# Reading an Interface Through Its Edits: A Minibinder on a DNA Repair Protein

A phenylalanine on a helix, its greasy ring exposed to any partner, dominates this site. Around it lie more aromatic rings, a few small residues and several positive charges. The target is the methylated-DNA--protein-cysteine methyltransferase of Caldisericum exile, a protein of the family that repairs alkylated DNA by moving the alkyl group onto one of its own cysteines. Every structure and every outcome below is computed by a prediction model; no assay has measured any of them.

Target sequence: MNYKICYEEIPLKVYTDGNKIYKIEFLKTCKENNIDFLAEFLKLLKEGRSVFFIDFEKIDPSIRLILETVYKIPYGTVTTYGEISKKVFNTNDYARFVGSALSKNPIPVLIPCHRVIDRNLRLHGFSGGLTLKEKLLKAEGIEIKNGKVDKRFLINL

Starting binder, 84 residues: MEKLSAAELMERLMEYAEFFLEAARRSDSGSEDGEDYELMFHIMGGLAKEYEKLLASGEEDDERLQRLVELFLEAAERFIEALQ

This is the structural model for those sequences.
Amino acid sequence: MNYKICYEEIPLKVYTDGNKIYKIEFLKTCKENNIDFLAEFLKLLKEGRSVFFIDFEKIDPSIRLILETVYKIPYGTVTTYGEISKKVFNTNDYARFVGSALSKNPIPVLIPCHRVIDRNLRLHGFSGGLTLKEKLLKAEGIEIKNGKVDKRFLINL
Amino acid sequence: MEKLSAAELMERLMEYAEFFLEAARRSDSGSEDGEDYELMFHIMGGLAKEYEKLLASGEEDDERLQRLVELFLEAAERFIEALQ
């Protein structure tokens, strides 16, 4: 089953199996907006509680723990590729692998790979493009100036 | 995943690390797949070394490490199964 929503003017197609969310795609335009599903989506996005939940078991094993760790980044905050590497692997040496894993994120927005930035507080990369990453961060109240996120939004996990 | 002994996990980690090294060597230079195989080799080799130290020390199992080992073994098994 799938739901089409317009989150902060960002068009999303959300794929479910029962209450398990297993995929999100970016669409081109906000033609449809399932308001009842959007309400549950916002609960999940902001509070981590909904009748829907992420199906981590469908995520490739090699990236699953990375994406579970990314999922813990609170709404309205950011962290770095190196910090994710350190949390998962006990070393910041695998930040490049973290970046590769985030490029393969099947559930963007809800698994918030847009909240992962480089050590210089720059956005670096995003599967939907840097304009979309910036839009997602700004929708969460994160301040960005001259391509850099304000340091006050940076956390360690 | 079926529960394996520590020695079996170590042996499989090393076998699969070598598999990804060979896969990386057979890939086109600078290809996205070849880079991913090279990273998998380094990560799995590092996990094997970390797990070896844990076993030699007699310390309790690290829950993070055990889960990482199981996930990367599962990923390697899927690659090998797909070749058949």
């Amino acid at each position: 089953m799938n739901y089409k929503i317009c989150y902060e003017e960002i068009p999303l197609k959300v794929y479910t199996d029962g209450n398990k969310i297993y995929k999100i795609e970016f669409l081109k335009t906000c033609k449809e907006n399932n308001i009842d599903f959007l309400a549950e989506f916002l609960k999940l996005l902001k509070e981590g509680r909904s009748v829907f939940f992420i199906d981590f078991e469908k995520i490739d094993p090699s990236i699953r723990l990375i994406l579970e760790t990314v999922y813990k980044i609170p709404y309205g905050t950011v962290t770095t590729y190196g910090e994710i590497s350190k949390k998962v692997f006990n070393t910041n040496d695998y930040a490049r692998f973290v970046g590769s894993a985030l490029s393969k994120n099947p559930i963007p927005v809800l698994i918030p790979c847009h909240r992962v930035i480089d050590r210089n507080l720059r956005l670096h990369g995003f599967s939907g493009g840097l304009t979309l990453k910036e839009k997602l961060l700004k929708a969460e109240g994160i301040e960005i100036k001259n391509g850099k996120v304000d340091k006050r939004f940076l956390i360690n996990l | 995943m079926e529960k394996l002994s520590a020695a079996e996990l170590m042996e499989r980690l090393m076998e699969y690390a070598e598999f990804f090294l060979e896969a990386a060597r057979r890939s086109d230079s600078g290809s996205e797949d070849g880079e991913d195989y090279e990273l998998m080799f380094h990560i799995m080799g590092g996990l094997a070394k970390e797990y070896e130290k844990l076993l030699a020390s007699g310390e309790e199992d690290d829950e993070r490490l055990q889960r990482l080992v199981e996930l990367f073994l599962e990923a390697a098994e899927r690659f090998i199964e797909a070749l058949q």

The phenylalanine is the target's F97. In the starting model, L39, M40 and I43 on the binder's helix 2 and F72 on its helix 3 all rest against it. Helix 3 also places L68 against the target's L65, V88 and F89, and L71 against the target's P61 and R64. Charged pairs sit around this greasy core: binder E35 with target R96, binder D36 with target K104, and binder R67 with target E68. Both chains have an R64, so the text always says which is meant.

## Trial 1: L68I, F72A, R78F

All three edits fall on helix 3. L68 touches the target's L65, V88 and F89, while F72 lies against S62, F89 and F97. R78 rests on P61, with its positive charge close to that of the target's R64.

The likely effect of L68I, F72A and R78F together is that binding gets much weaker, so the starting design remains the running best. The model no longer settles on a confident placement for the binder. One plausible contributor is F72A, which removes a large aromatic side chain from between F89 and F97, but the trial cannot separate the edits.

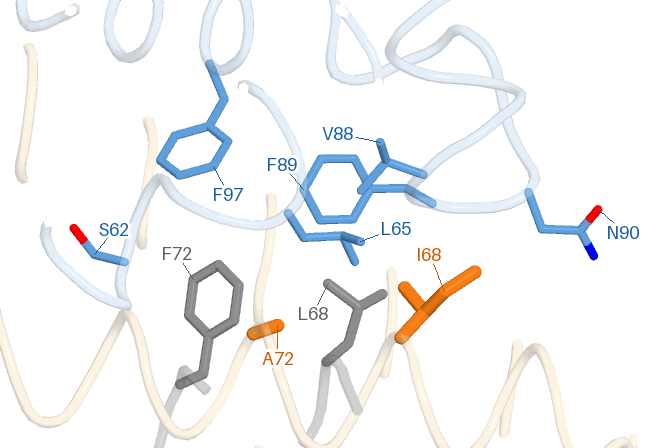
L68I and F72A in close-up, with old side chains gray, new ones orange, and target residues S62, L65, V88, F89, N90 and F97 blue. The close-ups each come from a single predicted structure, whose polar contacts are dashed; the text goes by what most predictions agree on, which may be fewer bonds.

## Trial 2: K53A

K53 is on helix 2 and has no steady contact with the target. The edit swaps a long, charged side chain for a small, neutral one.

Under K53A, predicted affinity for the target goes up, and the edit is carried forward into the running best. A53 touches nothing on the target either. The one new contact is elsewhere: binder E50 gains a hydrogen bond to the target's N90. That may help, but the contacts give no direct explanation of how residue 53 brings it about.

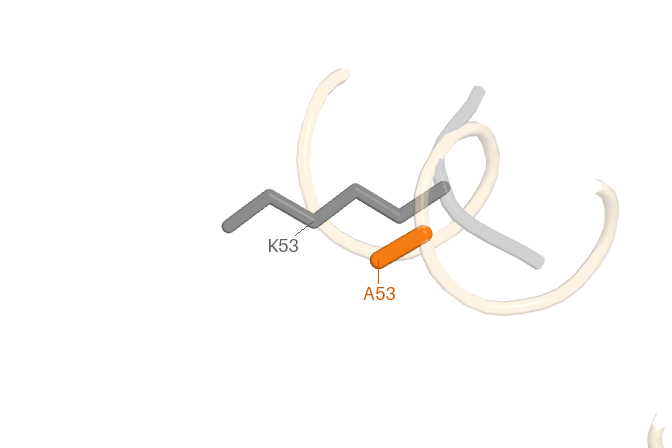
K53A in close-up, with no target residue near enough to be drawn.

## Trial 3: I43V

I43 sits in the middle of helix 2's contact face, against the target's Y94 and F97. Valine is also greasy and branched, but slightly smaller.

The I43V variant's engagement with the target likely intensifies, and V43 joins the running best. V43 keeps Y94 and F97 and also meets F89. Nearby, the side chain of H42 now rests on Y94, while H42's backbone hydrogen bond to Y94 and E50's hydrogen bond to N90 are both lost. The predicted gain therefore comes despite fewer polar links, perhaps because the smaller side chain fits better among the rings.

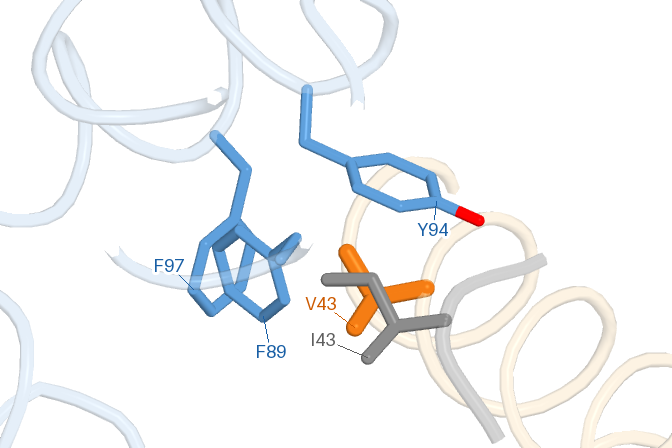
I43V in close-up, with target residues F89, Y94 and F97.

## Trial 4: L71F

L71, on helix 3, lies against the target's P61 and R64 near the edge of the site. Phenylalanine keeps the greasy character but adds a bulky ring.

The likely effect of L71F is that binding gets much weaker, and L71 stays in the running best. The model finds no placement it trusts, so there are no new contacts to read. Since both side chains are greasy, size is the more likely problem: the ring may be too large for this spot.

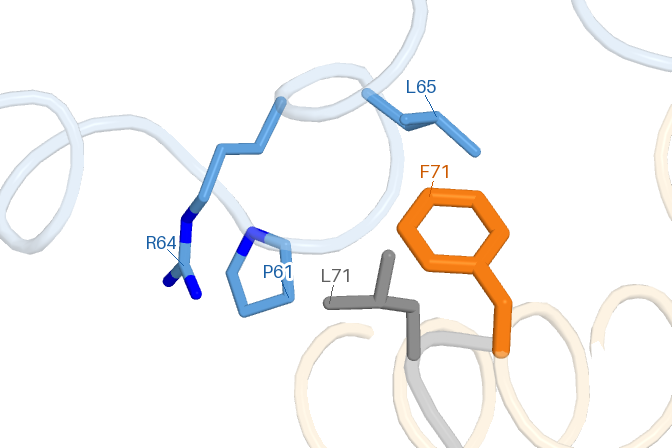
L71F in close-up, with target residues P61, R64 and L65.

## Trial 5: E35D, L47R, A75E

In the running best, E35 only grazes the target's R96 and L47 only grazes Y94, both from helix 2. A75, on helix 3, sits snugly against P61 and S62. E35D shortens an acid, L47R puts a positive charge in place of a greasy side chain, and A75E puts a longer, negatively charged side chain in place of a very small one.

Under E35D, L47R and A75E together, predicted affinity for the target goes down sharply, and none of the edits is kept. Again the model offers no confident pose to inspect. Adding bulk and charge at position 75, which lies directly on the target, is a reasonable suspect, but nothing here isolates it from the other two.

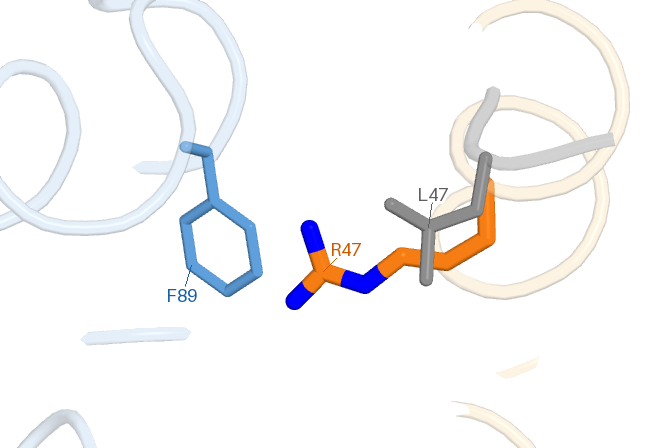
L47R in close-up, the variant laid onto the earlier design's pose, with target residue F89.

## Trial 6: H42D

H42, on helix 2, rests against the target's Y94. Aspartate replaces its aromatic ring with a short, negatively charged side chain.

The H42D variant's engagement with the target likely remains steady, and the running best keeps H42. D42 makes only a glancing contact with Y94. The ring's contact with Y94 therefore seems to add little to the predicted binding.

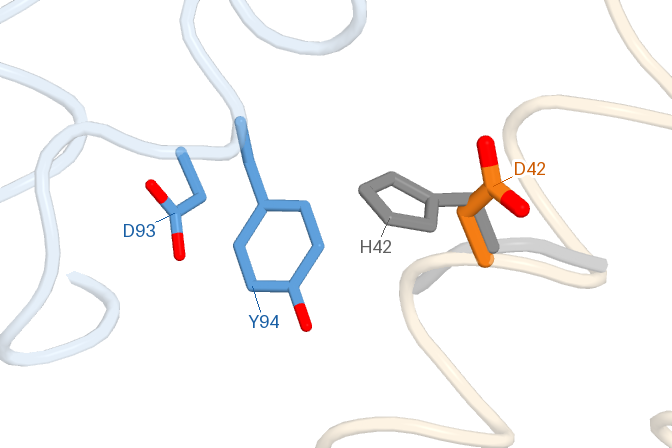
H42D in close-up, with target residues D93 and Y94.

## Trial 7: D36W, H42D, A76G

D36, on helix 2, makes a hydrogen bond to the target's S100 and a salt bridge with K104. H42 rests on Y94, as before. A76, on helix 3, has no steady contact with the target. The edits bring in a large aromatic at 36, an acid at 42 and a glycine at 76.

The likely effect of D36W, H42D and A76G together is that binding gets stronger, and all three enter the running best. W36 gives up the polar links but spreads over I63, F97, S100, A101 and K104. D42 just grazes Y94, and G76 touches nothing. H42D made little difference by itself in the previous trial, and the new contacts point to the tryptophan, whose broad aromatic surface suits the area around F97. Still, neither D36W nor A76G is tested alone, so the credit stays provisional.

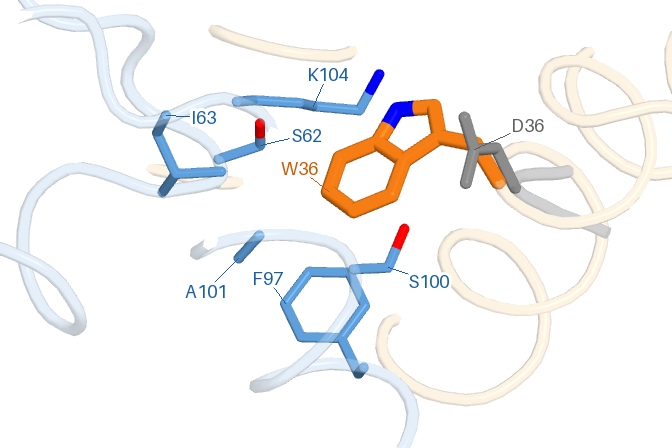
D36W in close-up, with target residues S62, I63, F97, S100, A101 and K104.

## Trial 8: M1S

M1 is the first residue of the binder, in a loop with no steady contact with the target. Serine is smaller and more polar.

Under M1S, predicted affinity for the target holds steady, and the running best is unchanged. S1 makes no steady contact either, which fits a position away from the interface.

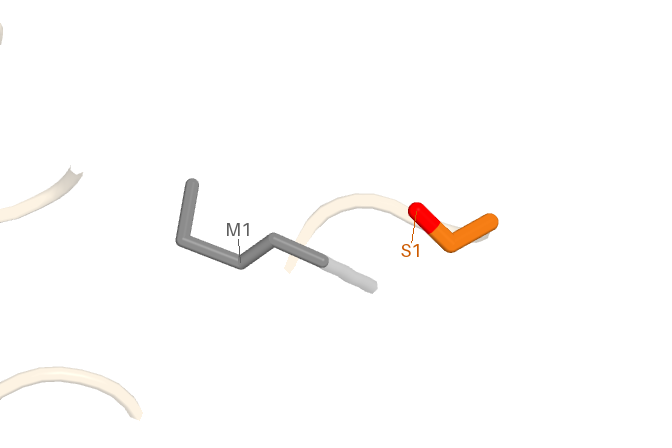
M1S in close-up, the old binder laid onto the new pose, with no target residue near enough to be drawn.

## Trial 9: L54K

L54 is on helix 2, next to the earlier K53A edit, and has no steady contact with the target. Lysine replaces a greasy side chain with a charged one.

The L54K variant's engagement with the target likely remains steady, and L54 stays. K54 does not reach the target, so its charge meets nothing there.

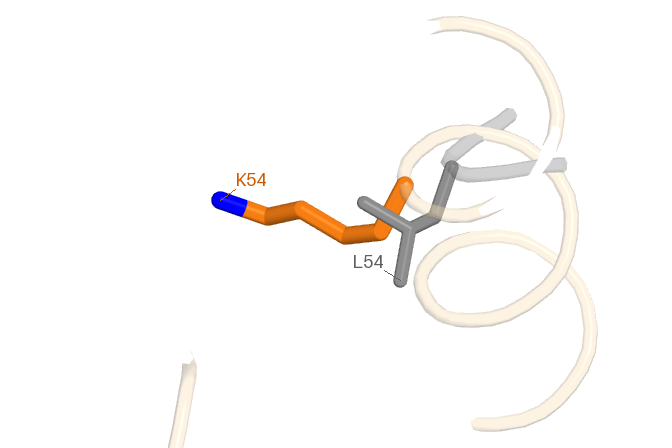
L54K in close-up, with no target residue near enough to be drawn.

## Trial 10: R64H

The binder's R64, on helix 3, makes a hydrogen bond to the backbone of the target's V88 and lies against N90. Histidine is shorter but can still form hydrogen bonds.

The likely effect of R64H is that binding gets neither stronger nor weaker, and the running best keeps arginine. H64 retains the hydrogen bond to V88's backbone and rests on V88 instead of N90. Keeping that bond may be why the swap costs so little in the prediction.

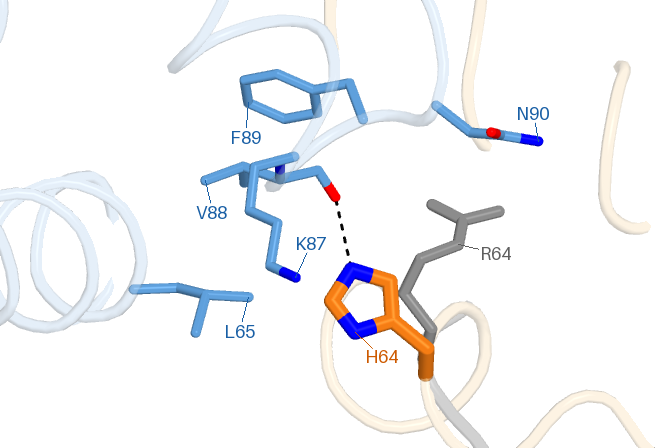
R64H in close-up, with target residues L65, K87, V88, F89 and N90.

## Trial 11: E2S, D61K, R64H

The same histidine edit returns with two others. E2 and D61 both sit in loops without steady target contact. E2S removes a negative charge, and D61K reverses one.

Under E2S, D61K and R64H together, predicted affinity for the target holds steady, and none is carried forward. S2 and K61 still touch nothing, while H64 again bonds to V88's backbone and rests on V88. The result matches that of R64H alone, so the two loop edits add no visible effect.

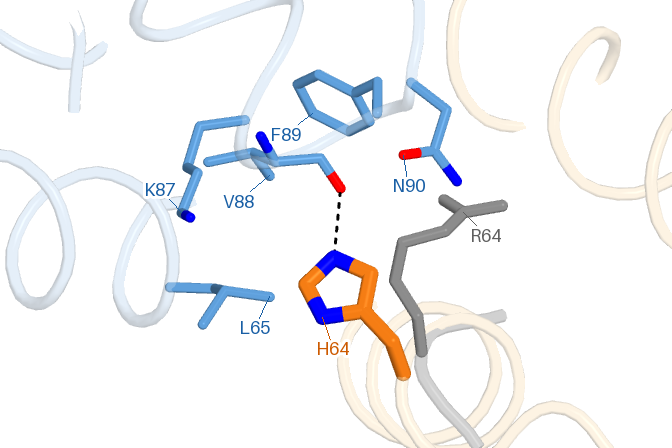
R64H in close-up, from the variant that also carries E2S and D61K, with target residues L65, K87, V88, F89 and N90.

## Trial 12: L71V

Position 71 comes up again. L71 lies against the target's P61 and R64, and this time the replacement is smaller but still greasy.

The L71V variant's engagement with the target likely remains steady, and L71 stays in the running best. V71 keeps P61 and trades R64 for L65. Binder E74 gains a salt bridge with the target's R64, while binder F72 loses its contact with S62. These small gains and losses may cancel out.

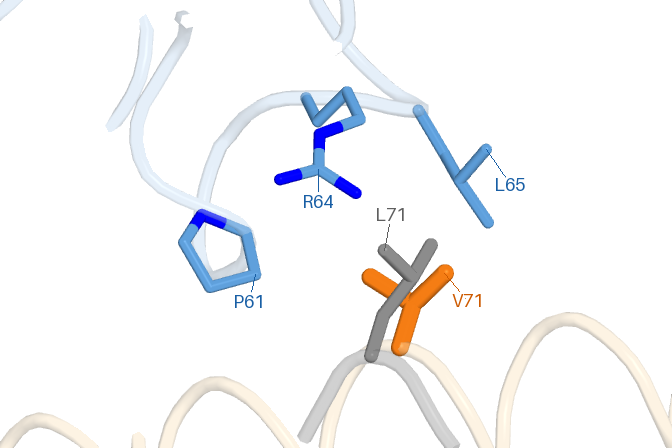
L71V in close-up, with target residues P61, R64 and L65.

## Trial 13: E35Q

In the running best, E35 forms a salt bridge with the target's R96. Glutamine is nearly the same size but carries no charge.

The likely effect of E35Q is that binding gets neither stronger nor weaker, and E35 stays. Q35 has no steady contact with the target. The salt bridge disappears at no visible cost, which suggests that it contributes little to the prediction.

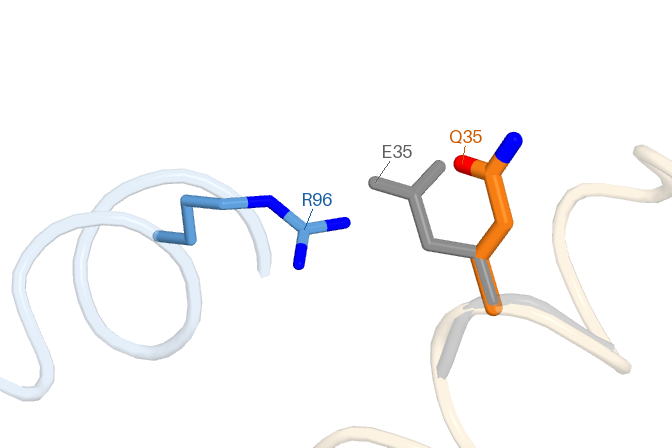
E35Q in close-up, with target residue R96.

## Trial 14: R26K

R26 is on helix 1 and has no steady contact with the target. Lysine keeps the positive charge.

Under R26K, predicted affinity for the target holds steady, and the running best does not change. K26 makes no steady contact either, as expected of a like-for-like swap away from the site.

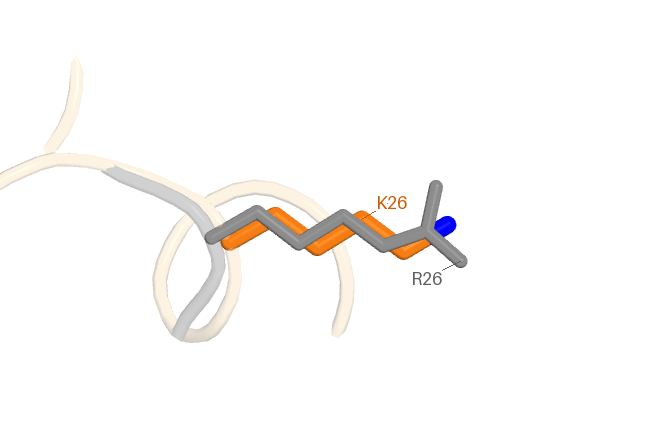
R26K in close-up, with no target residue near enough to be drawn.

## Trial 15: K3H

K3 lies in the loop at the start of the binder, with no steady contact with the target. Histidine brings a ring and usually less positive charge.

The K3H variant's engagement with the target likely remains steady, and K3 stays. H3 does not contact the target, so the change has little to act on.

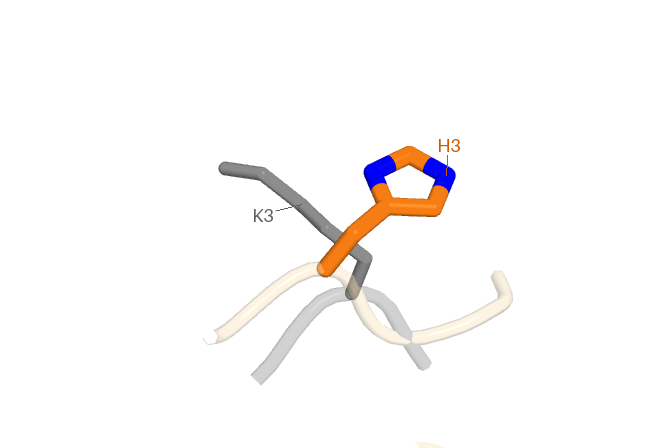
K3H in close-up, with no target residue near enough to be drawn.

## Trial 16: L39I

L39, on helix 2, lies against the target's R96 and F97. Isoleucine has the same number of atoms and is just as greasy, but it branches closer to the backbone.

The likely effect of L39I is that binding gets much weaker, and L39 is retained. I39 still touches R96 and F97; the recorded loss is elsewhere, where binder F72 no longer meets F89. That seems a small change for so large a predicted drop. Side-chain shape may matter here, but the contacts do not fully explain the result.

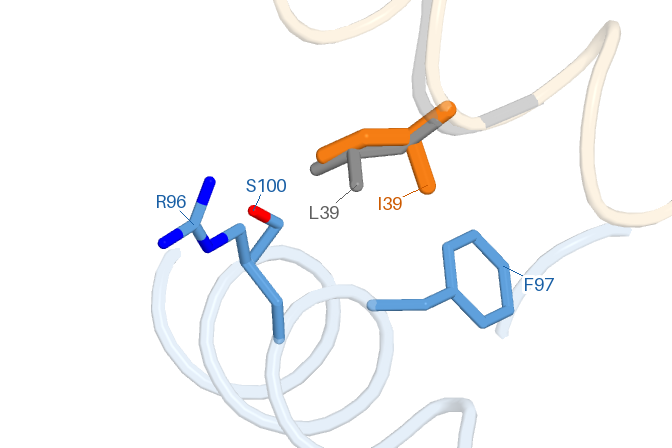
L39I in close-up, with target residues R96, F97 and S100.

## Trial 17: E35R

E35 again starts in its salt bridge with the target's R96. Arginine reverses the charge, setting like against like.

Under E35R, predicted affinity for the target holds steady, and E35 stays. R35 only skims R96. As a long, flexible side chain, it may simply avoid the like charge.

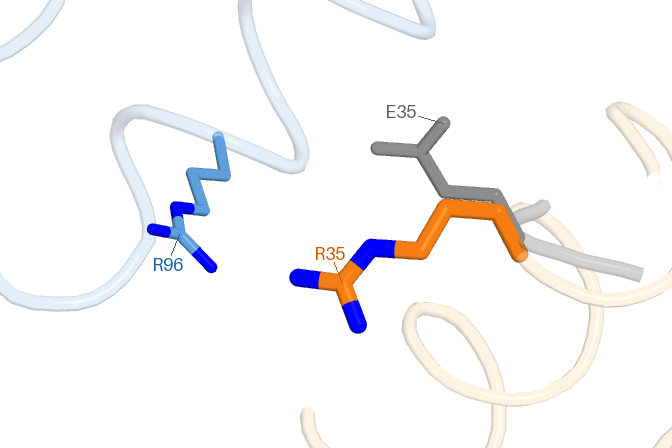
E35R in close-up, with target residue R96.

## The design that stands at the end

The overall best is the variant from trial 7, which carries K53A, I43V, D36W, H42D and A76G. Its predicted binding is far stronger than that of the starting design, and the model is confident in its interface.

Final binder: MEKLSAAELMERLMEYAEFFLEAARRSDSGSEDGEWYELMFDVMGGLAKEYEALLASGEEDDERLQRLVELFLEAGERFIEALQ

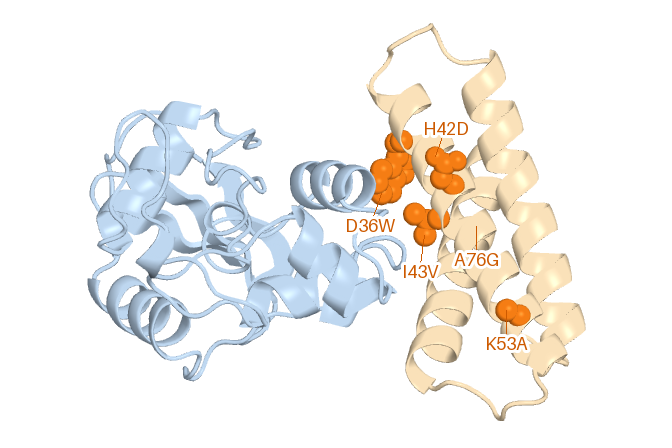
The whole final complex, target pale blue and binder pale orange, with the side chains that differ from the start as orange spheres.

## What this target wants from a binder

The predictions favor a greasy face on two helices, built around the target's F97, F89 and Y94. On helix 2, position 39 favors leucine, and even isoleucine is predicted to cost a great deal. Position 43 favors a compact, branched, greasy side chain, with valine ahead of isoleucine. Position 36 appears to suit a broad aromatic that covers F97 and reaches K104, though tryptophan was only tried alongside other edits. M40, against S62 and F97, was never varied, so its importance is inferred from contacts alone.

On helix 3, position 71 accepts leucine or valine beside P61, but not phenylalanine. L68 and F72 fill the greasy surface around F89 and are sensible to keep, although the trial that changed them also changed R78. A75 sits close to P61 and S62, so a small side chain looks prudent; the evidence against glutamate there is mixed with other edits.

Polar contacts seem to matter less where they were tested. Position 64 can be arginine or histidine, both of which bond to V88's backbone. Position 35 tolerates glutamate, glutamine or arginine opposite R96, so that salt bridge looks optional. Position 42 accepts histidine or aspartate beside Y94. The pairing of binder R67 with target E68 is untested.

What the predictions warn against is extra bulk at 71 and a change of shape at 39. Away from the interface, most edits change little, but K53A shows that a residue without target contact can still shift the prediction.